Substitutions in an antibody Fv modelled against a DUF3263 domain-containing protein

An arginine near the end of a helix, flanked by others of its kind, is the most distinctive residue of this site on a DUF3263 domain-containing protein from Microbacteriaceae. A second helical segment adds aromatic and aliphatic surface. All structures and changes in binding described here are computed by structure prediction, not measured.

Target: MHVAQPSAKAAHDDLTELEAALLEFEELHPAHSLAKADALRDRFGMSPARYYQTLGILIESSAALRAHPLLVGRLRRTRDERRLRRRGDGSRATQ

Starting Fv: VH: DVQLVESGGGLVQPGGSRKLSCAASGFTFSSYEMHWVRQAPEKGLEWVAYISSDGSQKYYADTVKGRFTISRDNPKNTLFLQMTSLRSEDTAMYYCAREMEGGLGLTGIFDVWGAGTTVTVSS VL: DIQLTQSPASLAVSLGQRVTISCRASESLTLSGWSSLQWYQQKPGQPPKLLIYAASILQSGVPARFSGSGSGTDFSLNIHPVEEDDIAMYFCQQSEKDPLTFGGGTKLEIK

The predicted pose of the binder on its target:
């Protein structure tokens, strides 16, 4: 996974201003759409690709969970459900 | 300068074996899940095999399960496909492909492909 | 296994026109508003190149004249305006459920 935003330090106990703004934006605009893509460009200078990759990393942080517990919880459950649905029945092989 | 380069293809008799290699460069190979995908004129594109970034999980298409083994050598930035009991229907261009996660659990997106190597199984 | 049916199998259009390529899935590819459907372009003698993922998210570096839409089982790739560089095969691919599967492809030619 390519991360689009470098952090200045390894300390990740608090959200950056951008990270907090992205979580707030996701609260208000949960569904993807052309309008959301335009808003991401206009407000953040972000492509949707960069935004969703950034968001996927961001929801792993404990700071994001503390600040947006319902949103982060929902996004993690949706991510986990999608991963489970992808996994095959009998086509899987472990070596 | 992200690049995947396959090698090891060629002509092989039915029932034979062949090991394909894929050399990765320009990115942190050990951080990516990898796949083999093949393409034959009659069958189009067919997913073949998957391997997790650390190599601990592997999945195969039913058409190759039991005959093909995917593996990786992360220190050498190399992906492999060991093929055995080859059949004429395995004749194809074989691509290695890097999986991108699209965020929020969207997986199975192939953002980088090699140029491919051809395996021809002739009777 | 999820089958993907593309239409048309081939088409020829004039430069500057709009092209719409259809991909229909045998099962829904949409979960919680997100669709696990990709589009690839493959030029002669080249590997596939990712254009769109999640039905509508444009990959970095892909021109804005490509767009994707749809949900559930019905998806479309749109190209407008068509340029000469767009001569290629186009494939949809689902990543909702293993095994990952591809559509049969659509050949685009310029008149």
């Amino acid at each position: 996974m390519h991360v689009a935003q470098p952090s200045a330090k390894a300390a990740h106990d608090d959200l950056t201003e951008l990270e907090a703004a992205l979580l707030e934006f996701e609260e208000l605009h949960p569904a993807h759409s052309l309008a959301k893509a335009d808003a991401l460009r206009d407000r953040f200078g972000m492509s949707p690709a960069r935004y969703y990759q950034t968001l996927g990393i961001l929801i792993e942080s404990s700071a994001a969970l503390r600040a947006h517990p319902l949103l982060v919880g929902r996004l993690r459950r949706t991510r986990d459900e999608r991963r489970l649905r992808r996994r095959g029945d009998g086509s899987r092989a472990t070596q | 300068d992200v690049q995947l380069v396959e090698s090891g293809g060629g002509l092989v008799q039915p029932g034979g074996s062949r090991k394909l290699s894929c050399a990765a460069s320009g990115f942190t190979f050990s951080s990516y899940e990898m796949h083999w995908v093949r393409q034959a004129p009659e069958k189009g594109l067919e997913w073949v095999a998957y391997i997790s970034s650390d190599g601990s999980q592997k999945y195969y298409a039913d058409t190759v399960k039991g005959r093909f083994t995917i593996s990786r050598d992360n220190p050498k930035n190399t992906l492999f496909l060991q093929m055995t009991s080859l059949r004429s229907e395995d004749t194809a261009m074989y691509y290695c492909a890097r999986e991108m996660e699209g965020g929020l659990g969207l997986t199975g997106i192939f953002d980088v492909w090699g140029a491919g190597t051809t395996v021809t199984v002739s009777s | 296994d999820i089958q993907l049916t593309q239409s048309p199998a081939s088409l020829a259009v004039s430069l500057g026109q709009r092209v719409t390529i259809s991909c229909r899935a045998s099962e829904s590819l949409t979960l919680s508003g997100w669709s696990s459907l990709q589009w690839y372009q493959q030029k002669p003698g080249q590997p596939p190149k990712l254009l769109i993922y999640a039905a509508s998210i444009l990959q970095s570096g892909v021109p804005a004249r490509f767009s994707g839409s749809g949900s559930g089982t019905d998806f479309s790739l749109n190209i407008h305006p068509v340029e000469e560089d767009d001569i290629a095969m186009y494939f949809c691919q689902q990543s909702e459920k293993d095994p990952l599967t591809f559509g049969g492809g659509t050949k685009l030619e310029i008149k």

Numbering is sequential along each chain. Binder residues are marked VH or VL, and unmarked residues belong to the target. Each variant is built on and compared with the incumbent, the best design so far.

In the starting complex that arginine, R86, forms salt bridges with VH E99 and VL D98, a hydrogen bond with VH T107 and backbone hydrogen bonds with CDR-L3. VH E101 pairs with R83 and VL E96 with R85. VH L104, VH L106 and VL L31 gather around R82, while VL W34, VL Y53 and VL I57 cover the patch formed by H32, P48, A49 and Y52.

VL I57L, in CDR-L2, increases predicted affinity. The isoleucine lies against H32, P48, A49 and Y52, whereas the leucine keeps only P48 and Y52. Elsewhere, VH L104 exchanges L75 for G56. Since the leucine touches less of the target, the benefit may lie in fit, with a branch farther from the backbone sitting more easily against the proline and tyrosine rings. The variant becomes the incumbent.

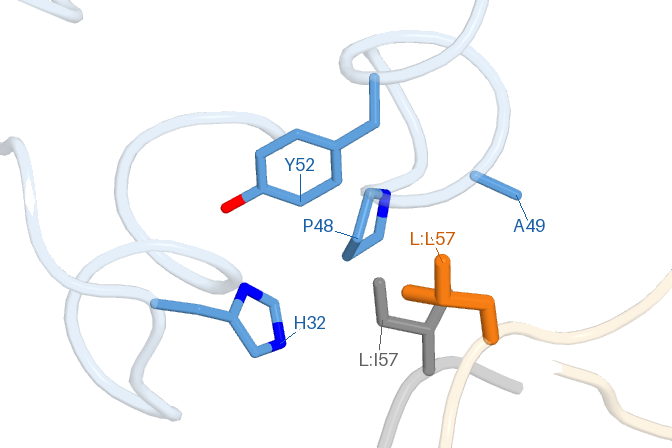
VL I57L beside H32, P48, A49 and Y52, with the old side chain gray, the new one orange and target residues blue. Only one of the repeated predictions is pictured each time, with dashes for its possible hydrogen bonds; the description keeps to bonds found in a majority of the models.

With VL K97E, in CDR-L3, predicted affinity decreases sharply. The lysine only grazes R85 and R86, and the glutamate forms a salt bridge with R85. However, the Fv shifts on the target, VL W34 gains a backbone hydrogen bond to R82, and VL Y53 leaves A49. The substitution puts three acidic residues in a row, and the new ion pair may come at the expense of the wider docking arrangement. The lysine stays.

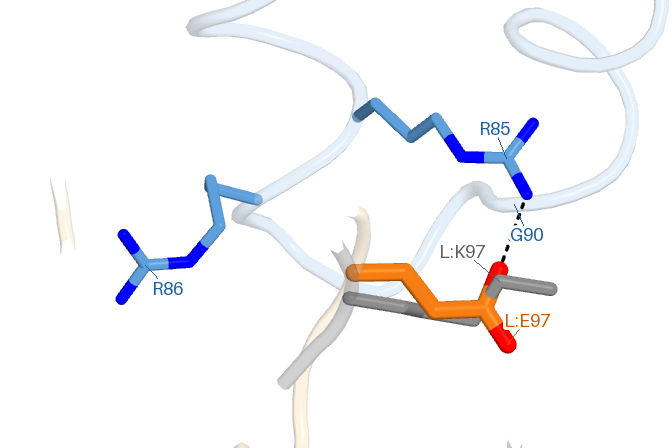
VL K97E with target residues R85, R86 and G90.

VL Y53G, in the framework just before CDR-L2, causes a large decrease in predicted affinity. The tyrosine rests on A49, while glycine has no lasting contact with the target. VH L104 regains L75, but the salt bridge from VH E101 to R83 breaks. Removing the ring plausibly leaves a gap and withdraws support from the neighbouring loops, which would matter more than the small contact with alanine suggests. The tyrosine is retained.

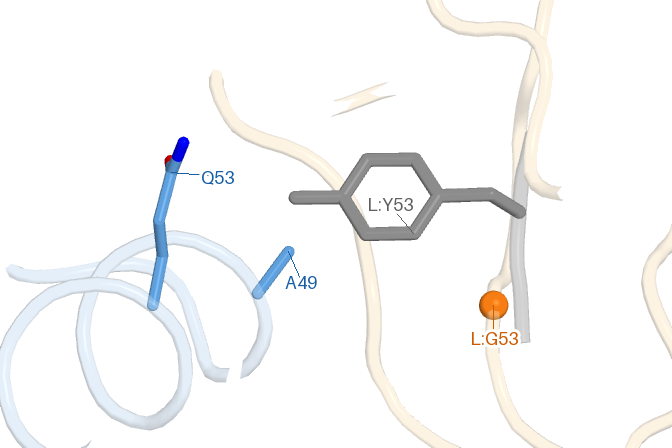
VL Y53G with target residues A49 and Q53.

Predicted affinity decreases with VH Y59R, in CDR-H2. In the incumbent the tyrosine lies against R87, R92 and A93; the arginine hardly reaches them, and VL L31 also loses its backbone hydrogen bond to R82. An aromatic ring offers a good surface for arginine side chains, whereas another positive charge is likely to be repelled. The substitution is dropped.

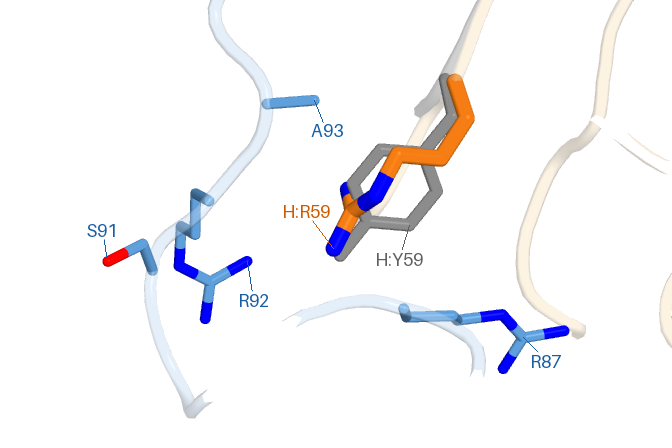
VH Y59R with target residues R87, S91, R92 and A93.

VL S32R, in CDR-L1, decreases predicted affinity. The serine makes only glancing contact with T78, E81 and R82. The arginine lies along T78 and forms a salt bridge with E81, but the adjacent VL L31 loses its backbone hydrogen bond to R82. A long cation may be hard to accommodate beside so basic a helix, even with an acidic partner available. The incumbent is unchanged.

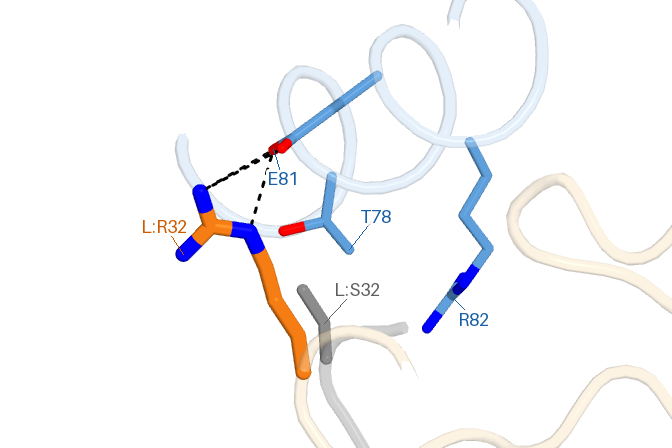
VL S32R with target residues T78, E81 and R82.

For VL D98E, in CDR-L3, predicted affinity increases. The aspartate already forms salt bridges with R86 and R87, rests against R86 and shares a backbone hydrogen bond with it. Glutamate preserves all of this and also lies against R87. VH L104 picks up I59, while VL L100 loses R86. The extra methylene probably lets the same charge engage both arginines more comfortably. This variant, carrying VL I57L/D98E, is the new incumbent.

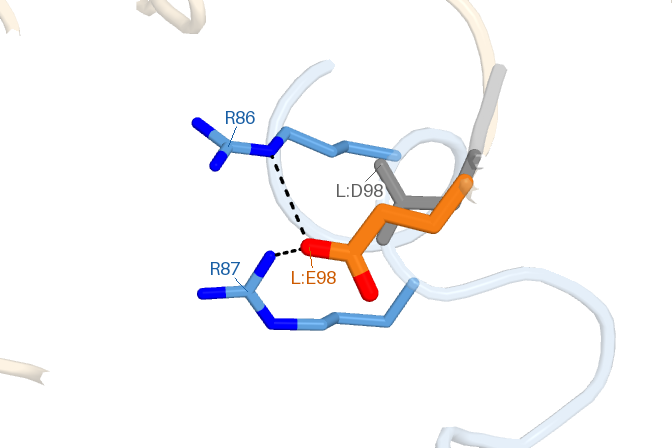
VL D98E with target residues R86 and R87.

VL W34L, in CDR-L1, brings an increase in predicted affinity. Both tryptophan and leucine contact H32 and Y52, so the visible differences lie around them. VH L104 moves from G56 and I59 onto Y52, VL L31 reaches T78, and VL L100 returns to R86. The smaller side chain may cover the same patch while allowing nearby loops to settle more closely. The leucine is carried forward with the two earlier substitutions.

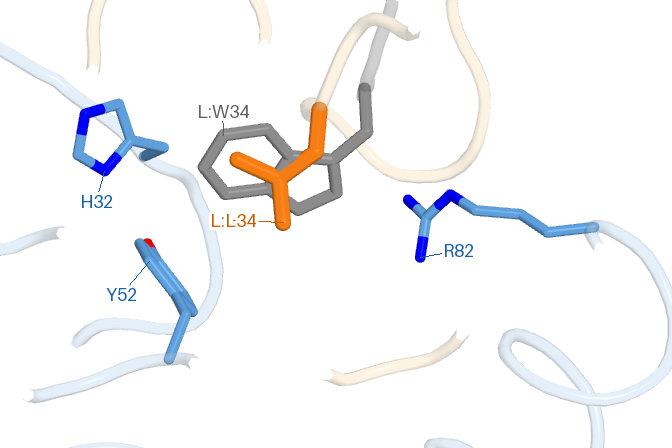
VL W34L with target residues H32, Y52 and R82.

VH L104I, in CDR-H3, leaves predicted affinity essentially unchanged. The leucine sits against Y52, L55 and L75, and the isoleucine against L55, G56, I59, T78 and R79. Both keep the backbone hydrogen bond to R82. The groove between the helices appears to accept either aliphatic shape, with no reward for touching more residues. The incumbent keeps its leucine.

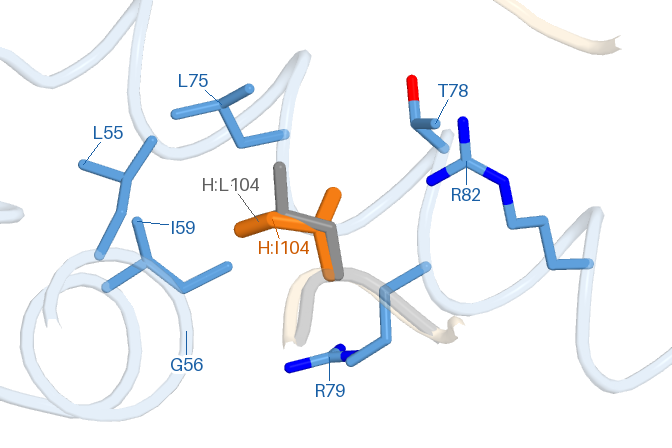
VH L104I with target residues L55, G56, I59, L75, T78, R79 and R82.

VL S32D has no appreciable effect on predicted affinity. Where the serine skims T78 and R82, the aspartate forms a salt bridge with R74 and both touches and hydrogen-bonds to T78. These gains may be offset by the cost of drawing a carboxylate out of water. A short acid is thus better tolerated here than arginine, but the serine remains.

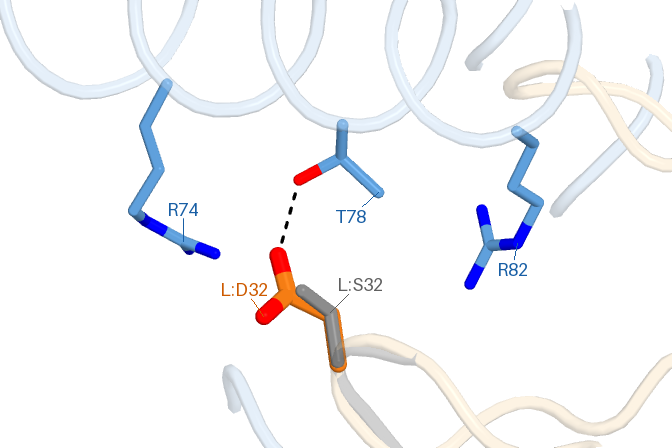
VL S32D with target residues R74, T78 and R82.

A decrease in predicted affinity follows VL L34I. Leucine contacts both H32 and Y52, while isoleucine holds only Y52, and VH L104 again meets G56 and I59. Taken with the tryptophan result, this suggests a requirement for shape: leucine reaches H32 without the bulk of an indole, and the β-branched isomer falls short. Leucine is kept.

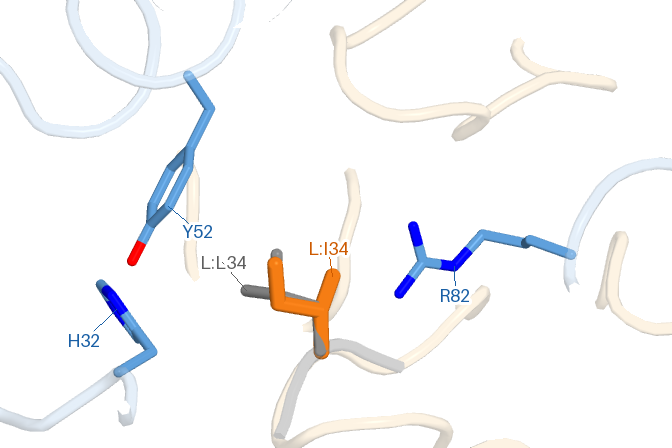
VL L34I with target residues H32, Y52 and R82.

Predicted affinity holds steady with VH T107S, in CDR-H3. Serine makes the same hydrogen bond to R86 as threonine, suggesting that the methyl group is dispensable. The salt bridge between VH E101 and R83 disappears without an evident penalty. The substitution is not adopted.

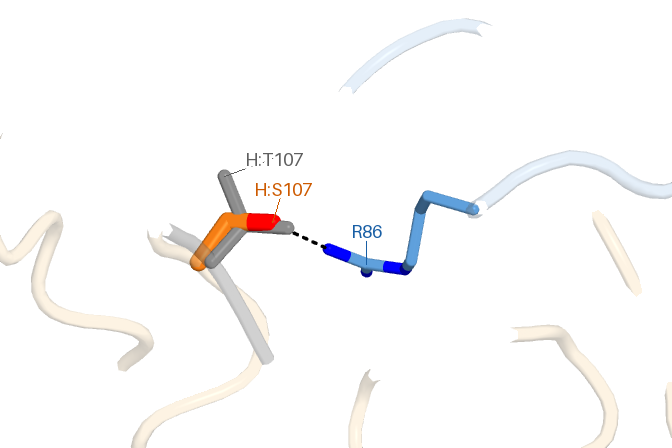
VH T107S with target residue R86.

VH G103S, also in CDR-H3, decreases predicted affinity. The glycine lies close to Y52, Q53 and G56 with little contact, and the serine adds a hydrogen bond to the Y52 backbone. Around it, VH E101 loses both its backbone hydrogen bond to Q53 and its salt bridge to R83, VH L104 trades L75 for G56 and I59, and VL L34 gains R82. Even a small side chain seems to displace the loop, which may depend on the compactness or flexibility of glycine. The incumbent stands.

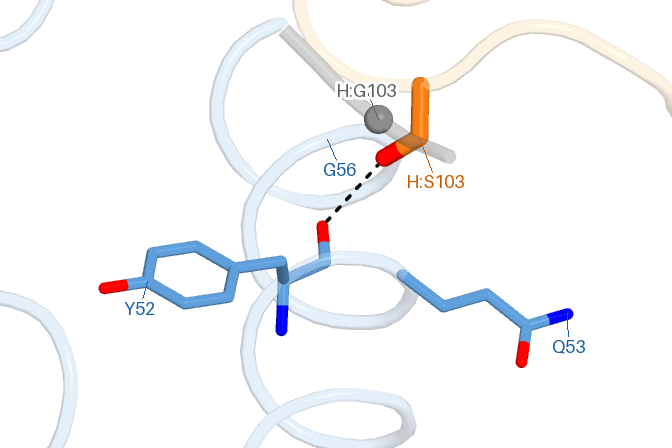
VH G103S with target residues Y52, Q53 and G56.

With VL S56T, in CDR-L2, predicted affinity is about the same. Serine and threonine each just brush H32, so the added methyl group apparently finds nothing useful to do at this edge of the interface. Serine is retained.

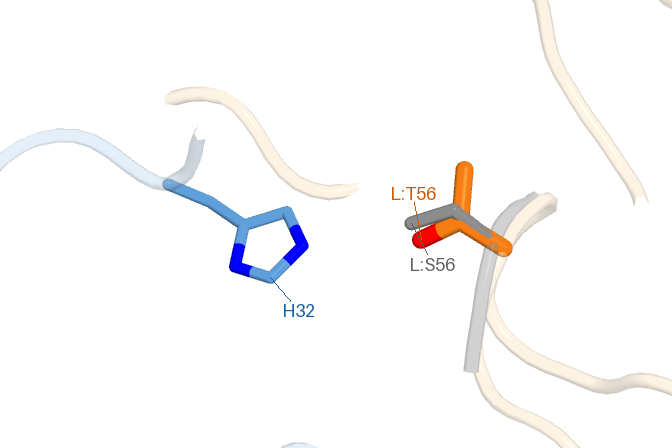
VL S56T with target residue H32.

VL Q59H, farther along CDR-L2, makes no clear difference to predicted affinity. Neither glutamine nor histidine maintains contact with the target, consistent with a position outside the binding surface. The incumbent is unchanged.

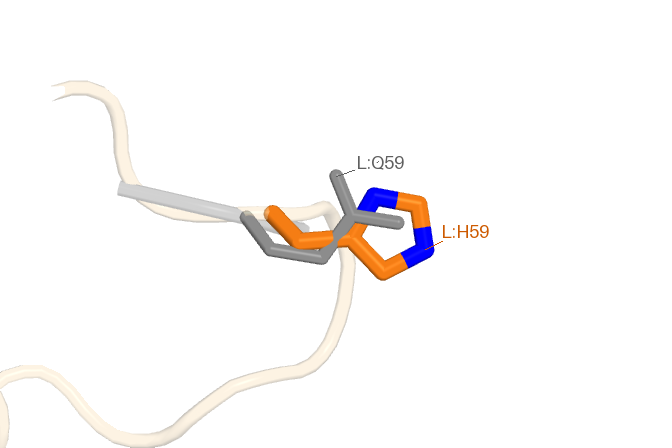
VL Q59H, with no target residue near enough to be drawn.

VL L31E, in CDR-L1, leaves predicted affinity roughly level. The leucine lies across T78, E81, R82 and R85 and makes a backbone hydrogen bond to R82. Glutamate gives these up for a salt bridge with R85, close to the like charge of E81. VL S32 gains a backbone hydrogen bond with H32, while the contacts of VH E101 with Q53, VL Y53 with A49 and VL L57 with Y52 are lost. The contacts do not readily explain why so many losses cost so little. The leucine stays.

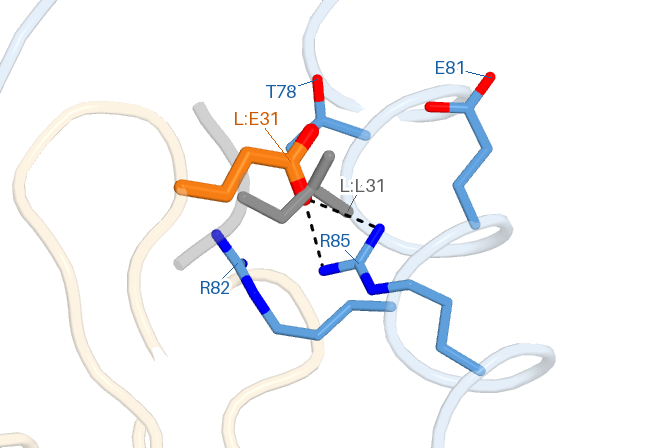
VL L31E with target residues T78, E81, R82 and R85.

Predicted affinity is likewise unaltered by VL E96Y, in CDR-L3. Tyrosine replaces the salt bridge to R85 with a hydrogen bond, still lies against that arginine, and preserves the backbone hydrogen bond with R86. VL K97 moves from G88 to R86, and VL L31 loses T78 and R85. A negative charge therefore seems unnecessary here when these other interactions survive. The substitution is not carried forward.

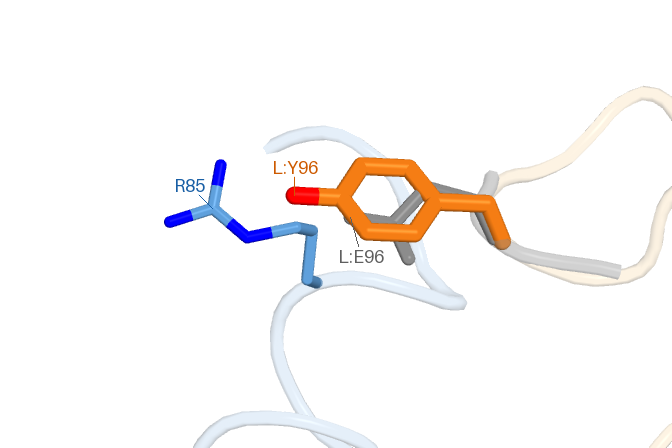
VL E96Y with target residue R85.

The best design overall carries VL W34L/I57L/D98E, with VH unchanged. Its predicted affinity is far higher than that of the starting Fv, and its interface is modelled with confidence.

Final Fv: VH: DVQLVESGGGLVQPGGSRKLSCAASGFTFSSYEMHWVRQAPEKGLEWVAYISSDGSQKYYADTVKGRFTISRDNPKNTLFLQMTSLRSEDTAMYYCAREMEGGLGLTGIFDVWGAGTTVTVSS VL: DIQLTQSPASLAVSLGQRVTISCRASESLTLSGLSSLQWYQQKPGQPPKLLIYAASLLQSGVPARFSGSGSGTDFSLNIHPVEEDDIAMYFCQQSEKEPLTFGGGTKLEIK

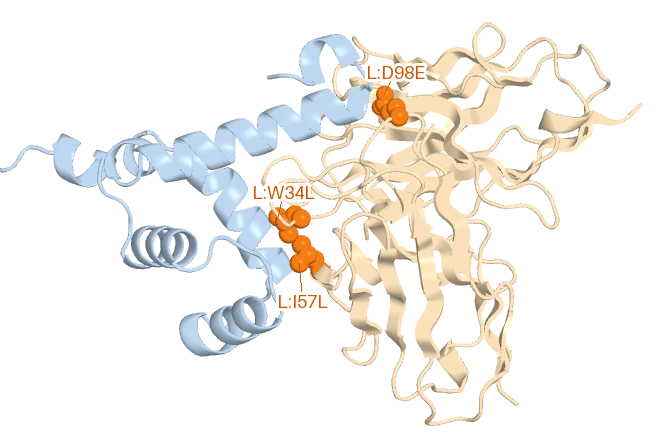
The final complex, with the target pale blue, the binder pale orange and side chains that differ from the start as orange spheres.

For this target, the predictions favor a binder that surrounds R86 and R87 with acidic, hydroxyl and aromatic groups. Glutamate is preferred to aspartate at VL 98, threonine or serine serves at VH 107, and tyrosine is preferred to arginine at VH 59. VL 96 can meet R85 with glutamate or tyrosine. VH E99 and VL L100 on R86, VH Y50 on R87, VH E101 on R83 and VH L106 on R82 also contribute to the modelled interface, although none is tested by substitution.

On the less polar side, the predictions favor leucine at VL 34 and VL 57 against the patch around Y52, tyrosine at VL 53 over A49, and leucine or isoleucine at VH 104 between the helices. They argue against removing the VL Y53 ring, replacing VH G103 with serine, placing arginine at VL 32 or VH 59, and reversing the charge of VL K97. New salt bridges from VL 31, 32 and 97 bring no predicted gain despite the many target arginines, and every predicted improvement comes from reshaping a side chain already at the interface.